# Shaping a minibinder against SdhE

A methionine lies at the heart of the binding site on SdhE, an FAD assembly factor from Pseudomonadota. Its flexible, nonpolar side chain belongs to a hydrophobic patch bordered by charged and polar residues. The binder is a 94-residue helical protein that meets this patch mainly with its second and third helices. All structures and binding effects described here are computed, not measured.

Target sequence: MVEDVELNRLFWHSRRGMLELDVLLVPFTKEVYATLNEVDRALYVRLLTCEDQDMFGWFMERSESEDPELQRMVRMILDRVQPK

Starting binder sequence: SNVTIAGAKEFKRLMRRLVKKLKGEFFQPFFVEFGKKSLADINDQDINFIKNIIIISKIVVASLKKEGKDPKELEKWIEIVKILKEILAVMLAN

In silico complex, binder last:
């Protein structure tokens, strides 16, 4: 069960102040986070602790995280917005 | 590759326009670095990078339209999308 306080913290943490990241992270927090299993919820929380510069490179597929679990989460987020 | 002199000049012109339009944006350095690349050396990863930027930039435009609170920022991002599409067209034509 995802508490309102936890969602509010994640929402605030997912707002990076960069439109390029915000349009990916904020909708994912609002629309997907609560549907994730506990492992993937923890993984998303860990992704939000990463630097904006690193995430930008990952989401634009200019680079990949060396952590295969972080890269899996990046892929999951991109799959919602990229064409099939 | 069969890159023309005109195509290479257009690529550099468009990249300079994009970098100028991104002044003050955190991610501008990615495009400064990308713009150092020769059109002749553009690969599939580079094309994918520009395609991804276009996708995200269009989502930014949609978000700014929905909010309706910052017409100057909306104009900026509409122009960014336009420039990116022109860059992609040049890259695909090489």
């Amino acid at each position: 069960m995802v508490e309102d306080v936890e969602l509010n913290r994640l929402f605030w943490h997912s707002r990076r102040g960069m439109l390029e990241l915000d349009v990916l992270l904020v909708p994912f927090t609002k629309e997907v986070y609560a549907t994730l299993n506990e492992v993937d919820r923890a993984l998303y929380v860990r992704l939000l602790t990463c630097e904006d510069q690193d995430m930008f490179g990952w989401f634009m597929e200019r680079s990949e995280s060396e952590d295969p679990e972080l890269q899996r989460m990046v892929r999951m987020i991109l799959d919602r917005v990229q064409p099939k | 590759s069969n890159v023309t002199i005109a195509g290479a000049k257009e690529f550099k012109r468009l990249m300079r326009r994009l970098v100028k339009k991104l002044k003050g944006e955190f991610f501008q350095p990615f495009f400064v670095e990308f713009g150092k690349k020769s059109l002749a050396d553009i690969n599939d990863q580079d094309i994918n990078f520009i395609k991804n930027i276009i996708i995200i930039s269009k989502i930014v435009v949609a978000s700014l339209k929905k909010e309706g609170k910052d017409p100057k920022e909306l104009e900026k991002w509409i122009e960014i999308v336009k420039i990116l599409k022109e860059i992609l067209a040049v890259m695909l034509a090489n």

The central methionine is target Met60. Each candidate below mutates the best design so far and is compared with it.

## 1. Asparagine 48 to glutamine

Changing asparagine 48 to glutamine, in binder helix 3, is predicted to be tolerated. Asn48 forms a hydrogen bond with target Glu61, whereas the longer glutamine finds no lasting partner. Since losing the bond makes little difference, it probably contributes little. The starting design is kept.

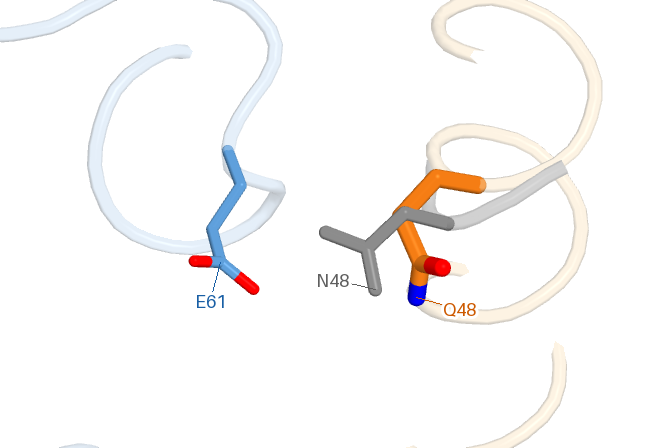
Asparagine 48 to glutamine beside target Glu61, with the old side chain in gray, the new one in orange and the target in blue. The close-ups each come from a single predicted structure, whose polar contacts are dashed; the discussion ignores those that don't recur across predictions.

## 2. Phenylalanine 49 to tryptophan

Mutating phenylalanine 49 to tryptophan, also in helix 3, leaves computed binding about level. Both rings rest against target Met60 and Arg62, and the indole adds a hydrogen bond to the Met60 backbone. However, binder Asn52 loses its own bond to that backbone, and binder Phe34 loses contact with Arg62. The gain and losses may cancel, and Phe49 stays.

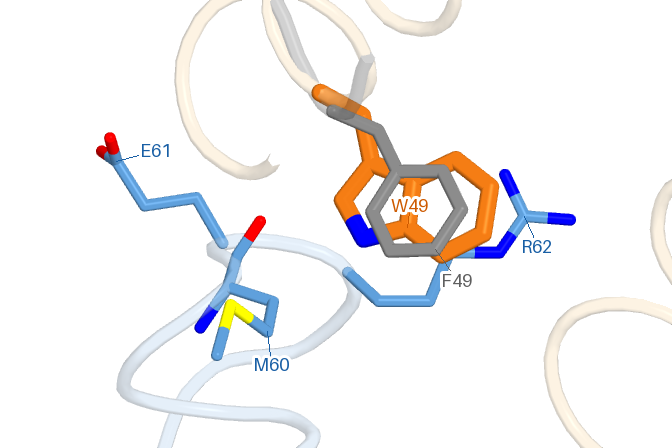
Phenylalanine 49 to tryptophan, with target Met60, Glu61 and Arg62.

## 3. Asparagine 52 to tyrosine

The mutation of asparagine 52 to tyrosine is predicted to be severely damaging. From helix 3, Asn52 lies against target Met60 and hydrogen-bonds to its backbone, as well as to target Glu61 and Gln82. The mutant cannot be placed reliably on the target. A bulky phenol probably cannot reproduce the bonding of a compact amide, and Asn52 is retained.

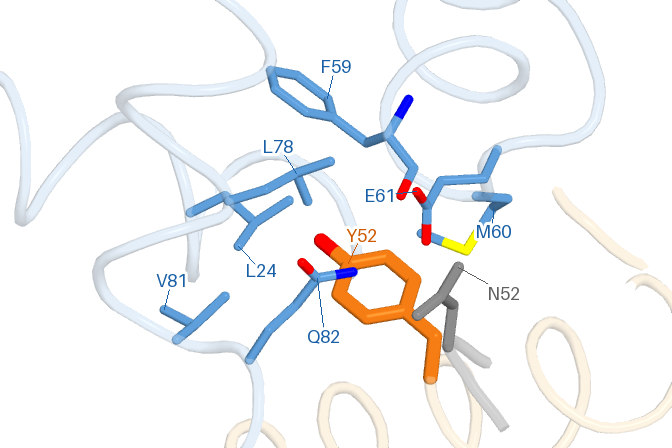
Asparagine 52 to tyrosine, among target residues including Met60, Glu61 and Gln82.

## 4. Valine 60 to glutamate

Changing valine 60 to glutamate sends computed binding sharply down. Binder Val60, in helix 3, touches the nonpolar side chains of target Leu19 and Val23, while the mutant has no dependable bound structure. A likely cause is the cost of burying a carboxylate there, near the negative charge of target Glu20. Valine stays.

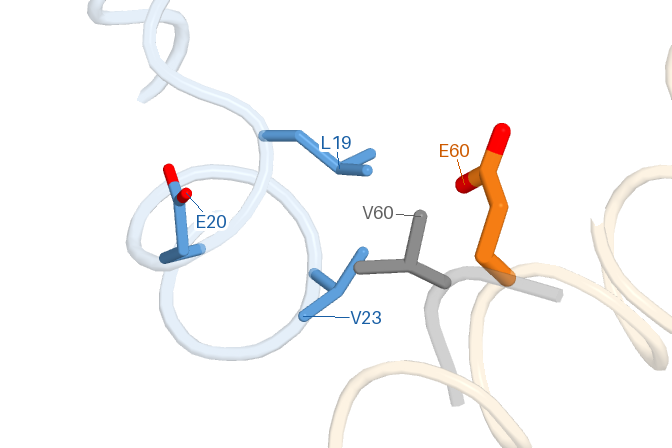
Valine 60 to glutamate, with target Leu19, Glu20 and Val23.

## 5. Positions 30, 49 and 73

Together, phenylalanine 30 to valine, phenylalanine 49 to glutamine and glutamate 73 to tyrosine are predicted to destabilize the complex. Beforehand, Phe30 in helix 2 covers target Gln53 and Phe56, Phe49 covers target Met60 and Arg62, and Glu73 in helix 4 only grazes target Leu19. The new contacts are uncertain. Removing both phenyl rings plausibly costs hydrophobic packing, but no single mutation can be blamed, and none is carried forward.

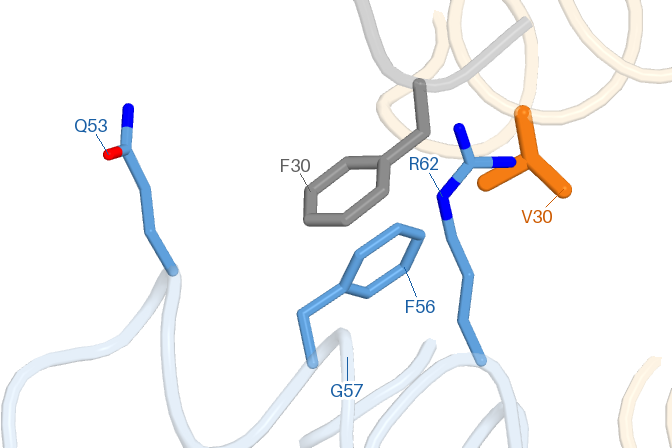
Phenylalanine 30 to valine, with target Gln53, Phe56, Gly57 and Arg62.

## 6. Phenylalanine 27 to leucine

At the start of helix 2, changing phenylalanine 27 to leucine is predicted to be tolerated. Leucine keeps the ring's contacts with target Glu20 and Phe56 but gives up target Met18. Nearby, binder Phe26 gains contact with Phe56, and binder Phe30 loses target Gln53. An aromatic ring seems unnecessary here, although leucine offers no clear advantage and is not adopted.

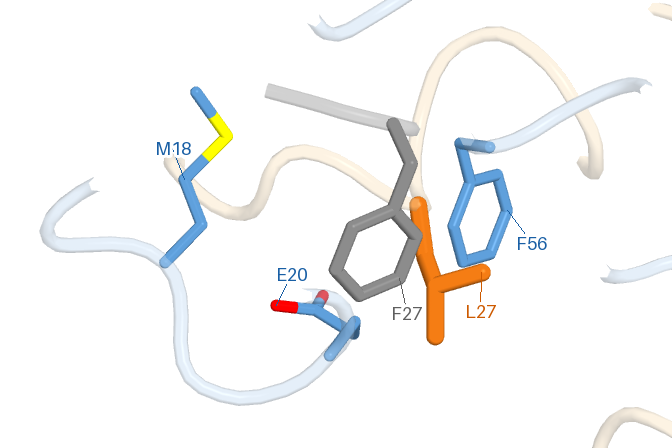
Phenylalanine 27 to leucine, with target Met18, Glu20 and Phe56.

## 7. Phenylalanine 27 to proline

Mutating phenylalanine 27 to proline is predicted to be advantageous. Proline still touches target Met18 and Phe56, and it exchanges contact with target Glu20 for Gln53. Binder Phe49 now reaches Phe56 too, although binder Lys37 comes near the like charge of target Arg62. Proline often suits the first turn of a helix, and it may also help by taking a large nonpolar group away from the Glu20 carboxylate. This candidate becomes the best design so far.

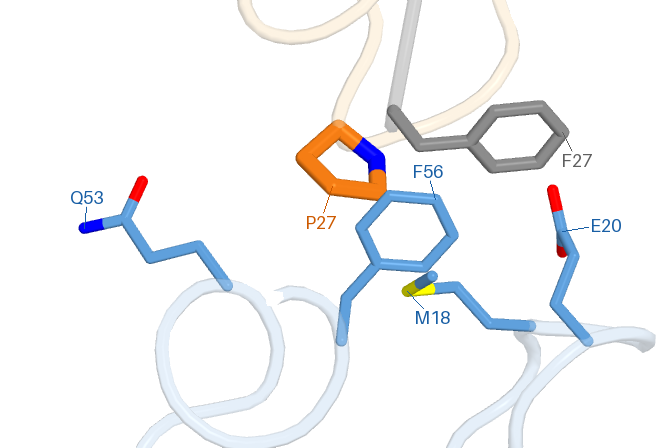
Phenylalanine 27 to proline, with target Met18, Glu20, Gln53 and Phe56.

## 8. Asparagine 52 to valine

Computed binding goes down steeply on changing asparagine 52 to valine. No trustworthy arrangement of the complex emerges, but a valine side chain cannot make the amide's hydrogen bonds to target Glu61, Gln82 and the Met60 backbone. Small valine and large tyrosine both fare badly, which suggests that precisely placed polar groups matter more here than size alone. Asn52 remains.

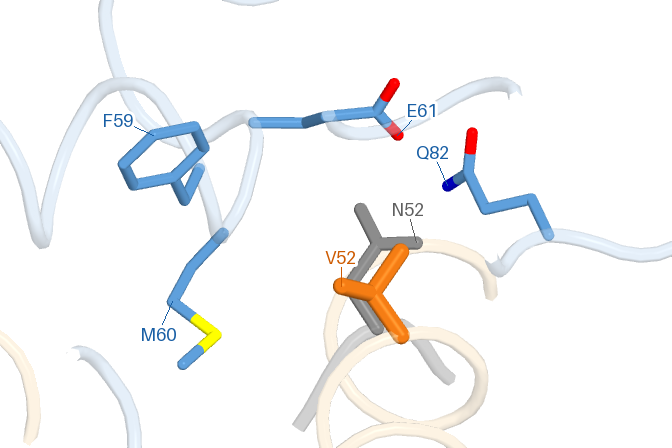
Asparagine 52 to valine, with target Phe59, Met60, Glu61 and Gln82.

## 9. Positions 27, 56 and 77

Combining proline 27 to asparagine, isoleucine 56 to phenylalanine and tryptophan 77 to tyrosine is predicted to destabilize the complex greatly. In the best design so far, Pro27 meets target Met18, Gln53 and Phe56. Ile56 in helix 3 fits among target Glu20, Leu24 and Met60, and Trp77 in helix 4 lies over target Leu19 and Glu20. The mutant's placement is too uncertain to interpret. A phenyl ring might crowd the center of the interface, but the other mutations could also be responsible, and all are set aside.

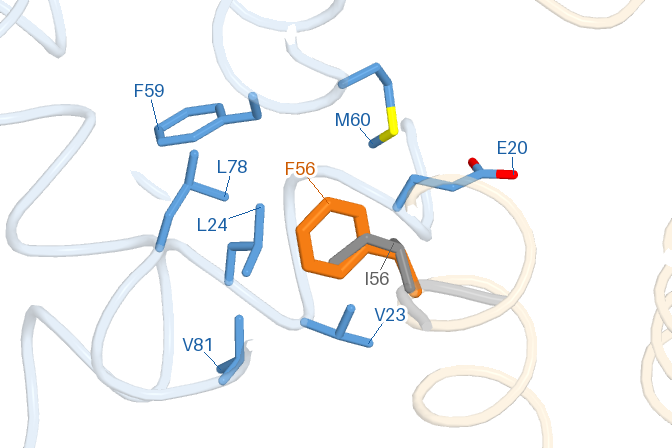
Isoleucine 56 to phenylalanine, among target residues including Glu20, Leu24 and Met60.

## 10. Phenylalanine 26 to lysine

Changing phenylalanine 26 to lysine, in the loop before helix 2, is predicted to stabilize the complex. The ring makes only packing contacts with target Met18, Asp52 and Gln53. Lysine preserves the Met18 contact, forms a salt bridge with Asp52 and hydrogen-bonds to Gln53 through its own backbone. Its hydrocarbon stem and charged tip appear well matched to this mixed surface.

Like charges also move apart, binder Glu25 from target Glu20 and binder Lys37 from target Arg62. Lys26 joins Pro27 in the best design so far.

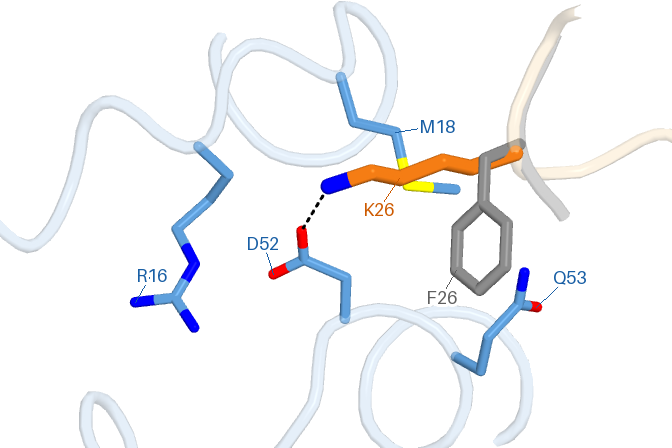
Phenylalanine 26 to lysine, with target Arg16, Met18, Asp52 and Gln53.

## 11. Phenylalanine 34 to tyrosine

In helix 2, the mutation of phenylalanine 34 to tyrosine is predicted to be damaging. Either ring leans on target Arg62, so the direct contact does not explain the result. Binder Phe31 does lose a contact with target Phe56, hinting that the added hydroxyl disturbs how the helix sits. Phe34 is kept.

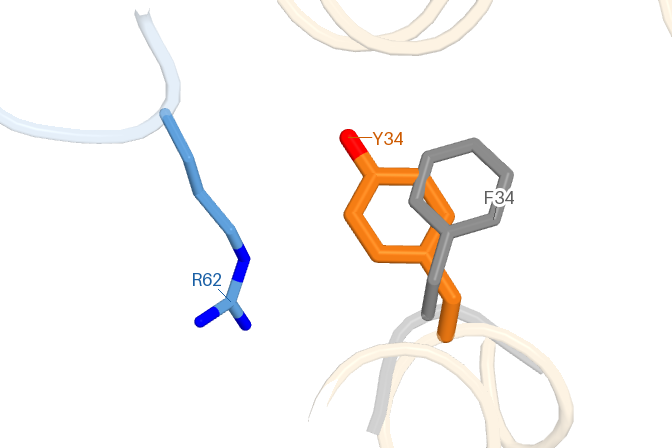
Phenylalanine 34 to tyrosine, beside target Arg62.

## 12. Positions 27, 56 and 59

With proline 27 to serine, isoleucine 56 to valine and isoleucine 59 to leucine, computed binding goes up by a wide margin. Ser27 keeps proline's contact with target Phe56, lets go of target Met18 and gains a hydrogen bond to target Glu20. In helix 3 the partners are unchanged: Val56 meets target Glu20, Leu24 and Met60, and Leu59 meets target Val23 and Val81. Binder Ile55 gains contact with target Val81 and Gln82, while binder Glu25 again approaches the like charge of Glu20.

A hydroxyl suits a carboxylate, and the reshaped aliphatic side chains may let helix 3 settle more snugly. The credit cannot be divided among the mutations, and all three are carried forward.

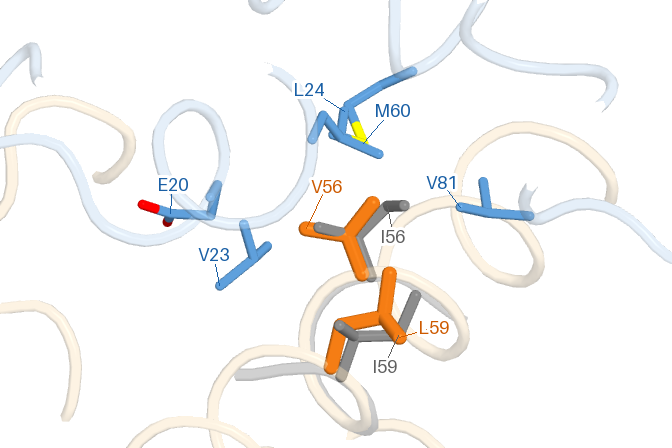
Isoleucine 56 to valine and isoleucine 59 to leucine, with target Glu20, Val23, Leu24, Met60 and Val81.

## 13. Valine 56 to threonine

Mutating valine 56 to threonine has little effect on computed binding. Threonine maintains the contacts with target Glu20 and Met60 but loses target Leu24. It has nearly the same branched shape as valine, so fit may matter more here than strictly nonpolar character. Val56 stays.

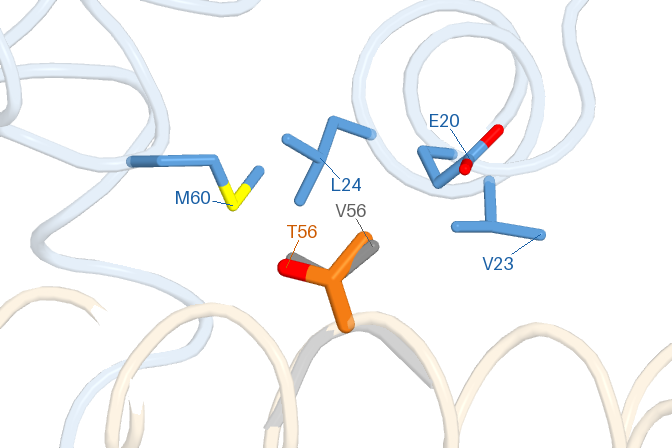
Valine 56 to threonine, with target Glu20, Val23, Leu24 and Met60.

## 14. Phenylalanine 49 to aspartate

The change of phenylalanine 49 to aspartate is predicted to be highly damaging. Phe49 shields target Met60 and Arg62, and the aspartate variant yields no credible binding geometry. Although aspartate could in principle pair with the arginine, it offers little nonpolar surface to the methionine and brings negative charge near target Glu61. These costs probably dominate, and Phe49 is retained.

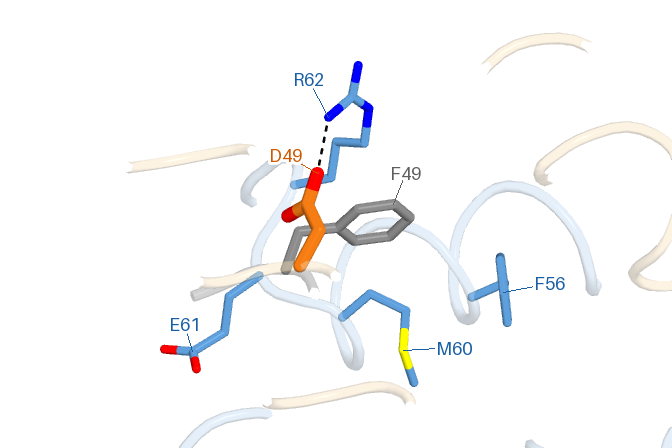
Phenylalanine 49 to aspartate, with target Phe56, Met60, Glu61 and Arg62.

## 15. Asparagine 48 to arginine

Changing asparagine 48 to arginine is predicted to be tolerated. The hydrogen bond to target Glu61 gives way to packing and a salt bridge, and binder Gln45 gains a bond to the Glu61 backbone. The arginine also lies near target Arg75, whose repulsion may offset these gains. As with glutamine, there is no clear benefit, and Asn48 stays.

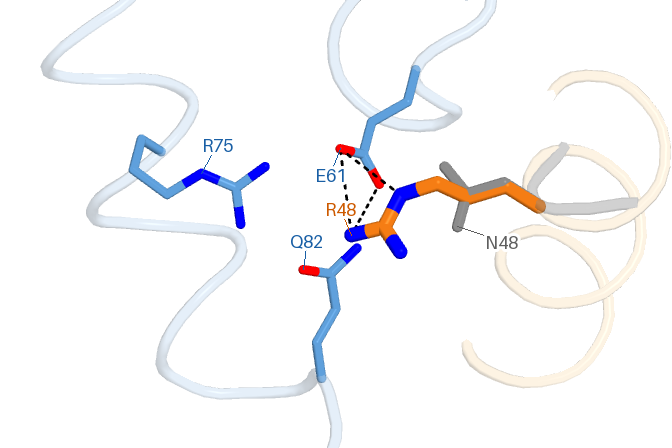
Asparagine 48 to arginine, with target Glu61, Arg75 and Gln82.

## 16. Positions 49, 53 and 55

Made together in helix 3, phenylalanine 49 to valine, isoleucine 53 to threonine and isoleucine 55 to tryptophan leave computed binding essentially unchanged. Val49 still reaches target Met60 and Arg62. Thr53 merely brushes Met60, where isoleucine sits against both it and target Phe56. Trp55 extends its position's contacts from target Val81 and Gln82 to include Leu24, Leu78 and Pro83, and hydrogen-bonds to the Val81 backbone.

Elsewhere, binder Lys26 gains contact with target Gly17 and a bond to the target Arg16 backbone. Binder Phe30 trades target Gln53 and Gly57 for Arg62, and binder Leu59 loses target Val81. The larger side chain may compensate for the smaller ones, but their separate effects are unknown. None is adopted.

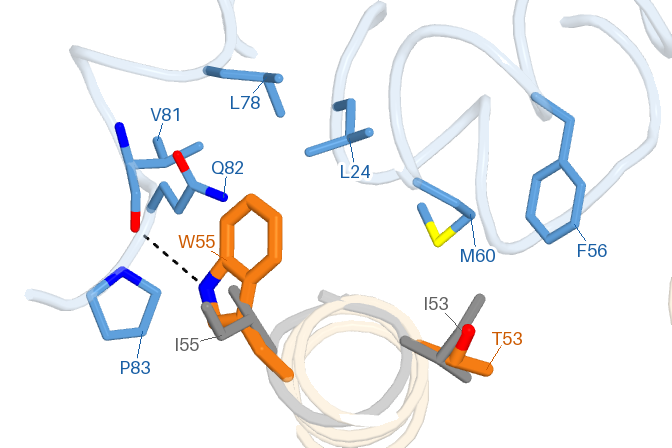
Isoleucine 55 to tryptophan and isoleucine 53 to threonine, with target residues including Phe56, Met60, Val81 and Pro83.

## The resulting design

Candidate 12 is the best overall, with predicted binding far above that of the start. Its net mutations are phenylalanine 26 to lysine, phenylalanine 27 to serine, isoleucine 56 to valine and isoleucine 59 to leucine, and its interface is modelled with confidence.

Final binder sequence: SNVTIAGAKEFKRLMRRLVKKLKGEKSQPFFVEFGKKSLADINDQDINFIKNIIIVSKLVVASLKKEGKDPKELEKWIEIVKILKEILAVMLAN

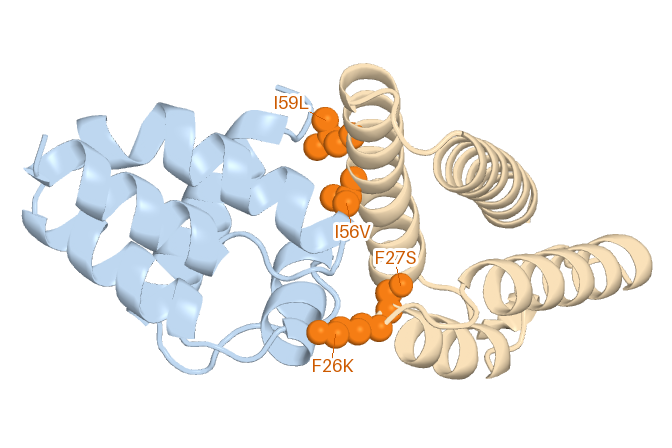
The whole final complex, with the target in pale blue, the binder in pale orange and side chains that differ from the start as orange spheres.

## What SdhE wants from a binder

The predictions favor a largely nonpolar helix 3 with one precise polar anchor. Binder Asn52 bonds to target Glu61, Gln82 and the Met60 backbone, and neither tyrosine nor valine can stand in for it. Around it, they favor a hydrophobic residue at binder position 49, a compact branched one at 56, and aliphatic side chains at 59 and 60 facing target Leu19, Val23 and Val81.

In helix 2, binder Phe30 and Phe31 cover target Phe56, and phenylalanine is preferred to tyrosine at position 34. At the edge of the site, the predictions favor lysine at binder position 26 to pair with target Asp52. They also favor a small residue at 27, either proline or, in combination with Val56 and Leu59, a serine that bonds to target Glu20. Binder position 48 accepts either of the polar replacements tried.

The changes to avoid, according to the predictions, are replacing Asn52 and placing acidic side chains at binder positions 49 or 60, against the hydrophobic patch. A bulky ring at binder position 56 is also suspect, although it is tested only alongside other mutations.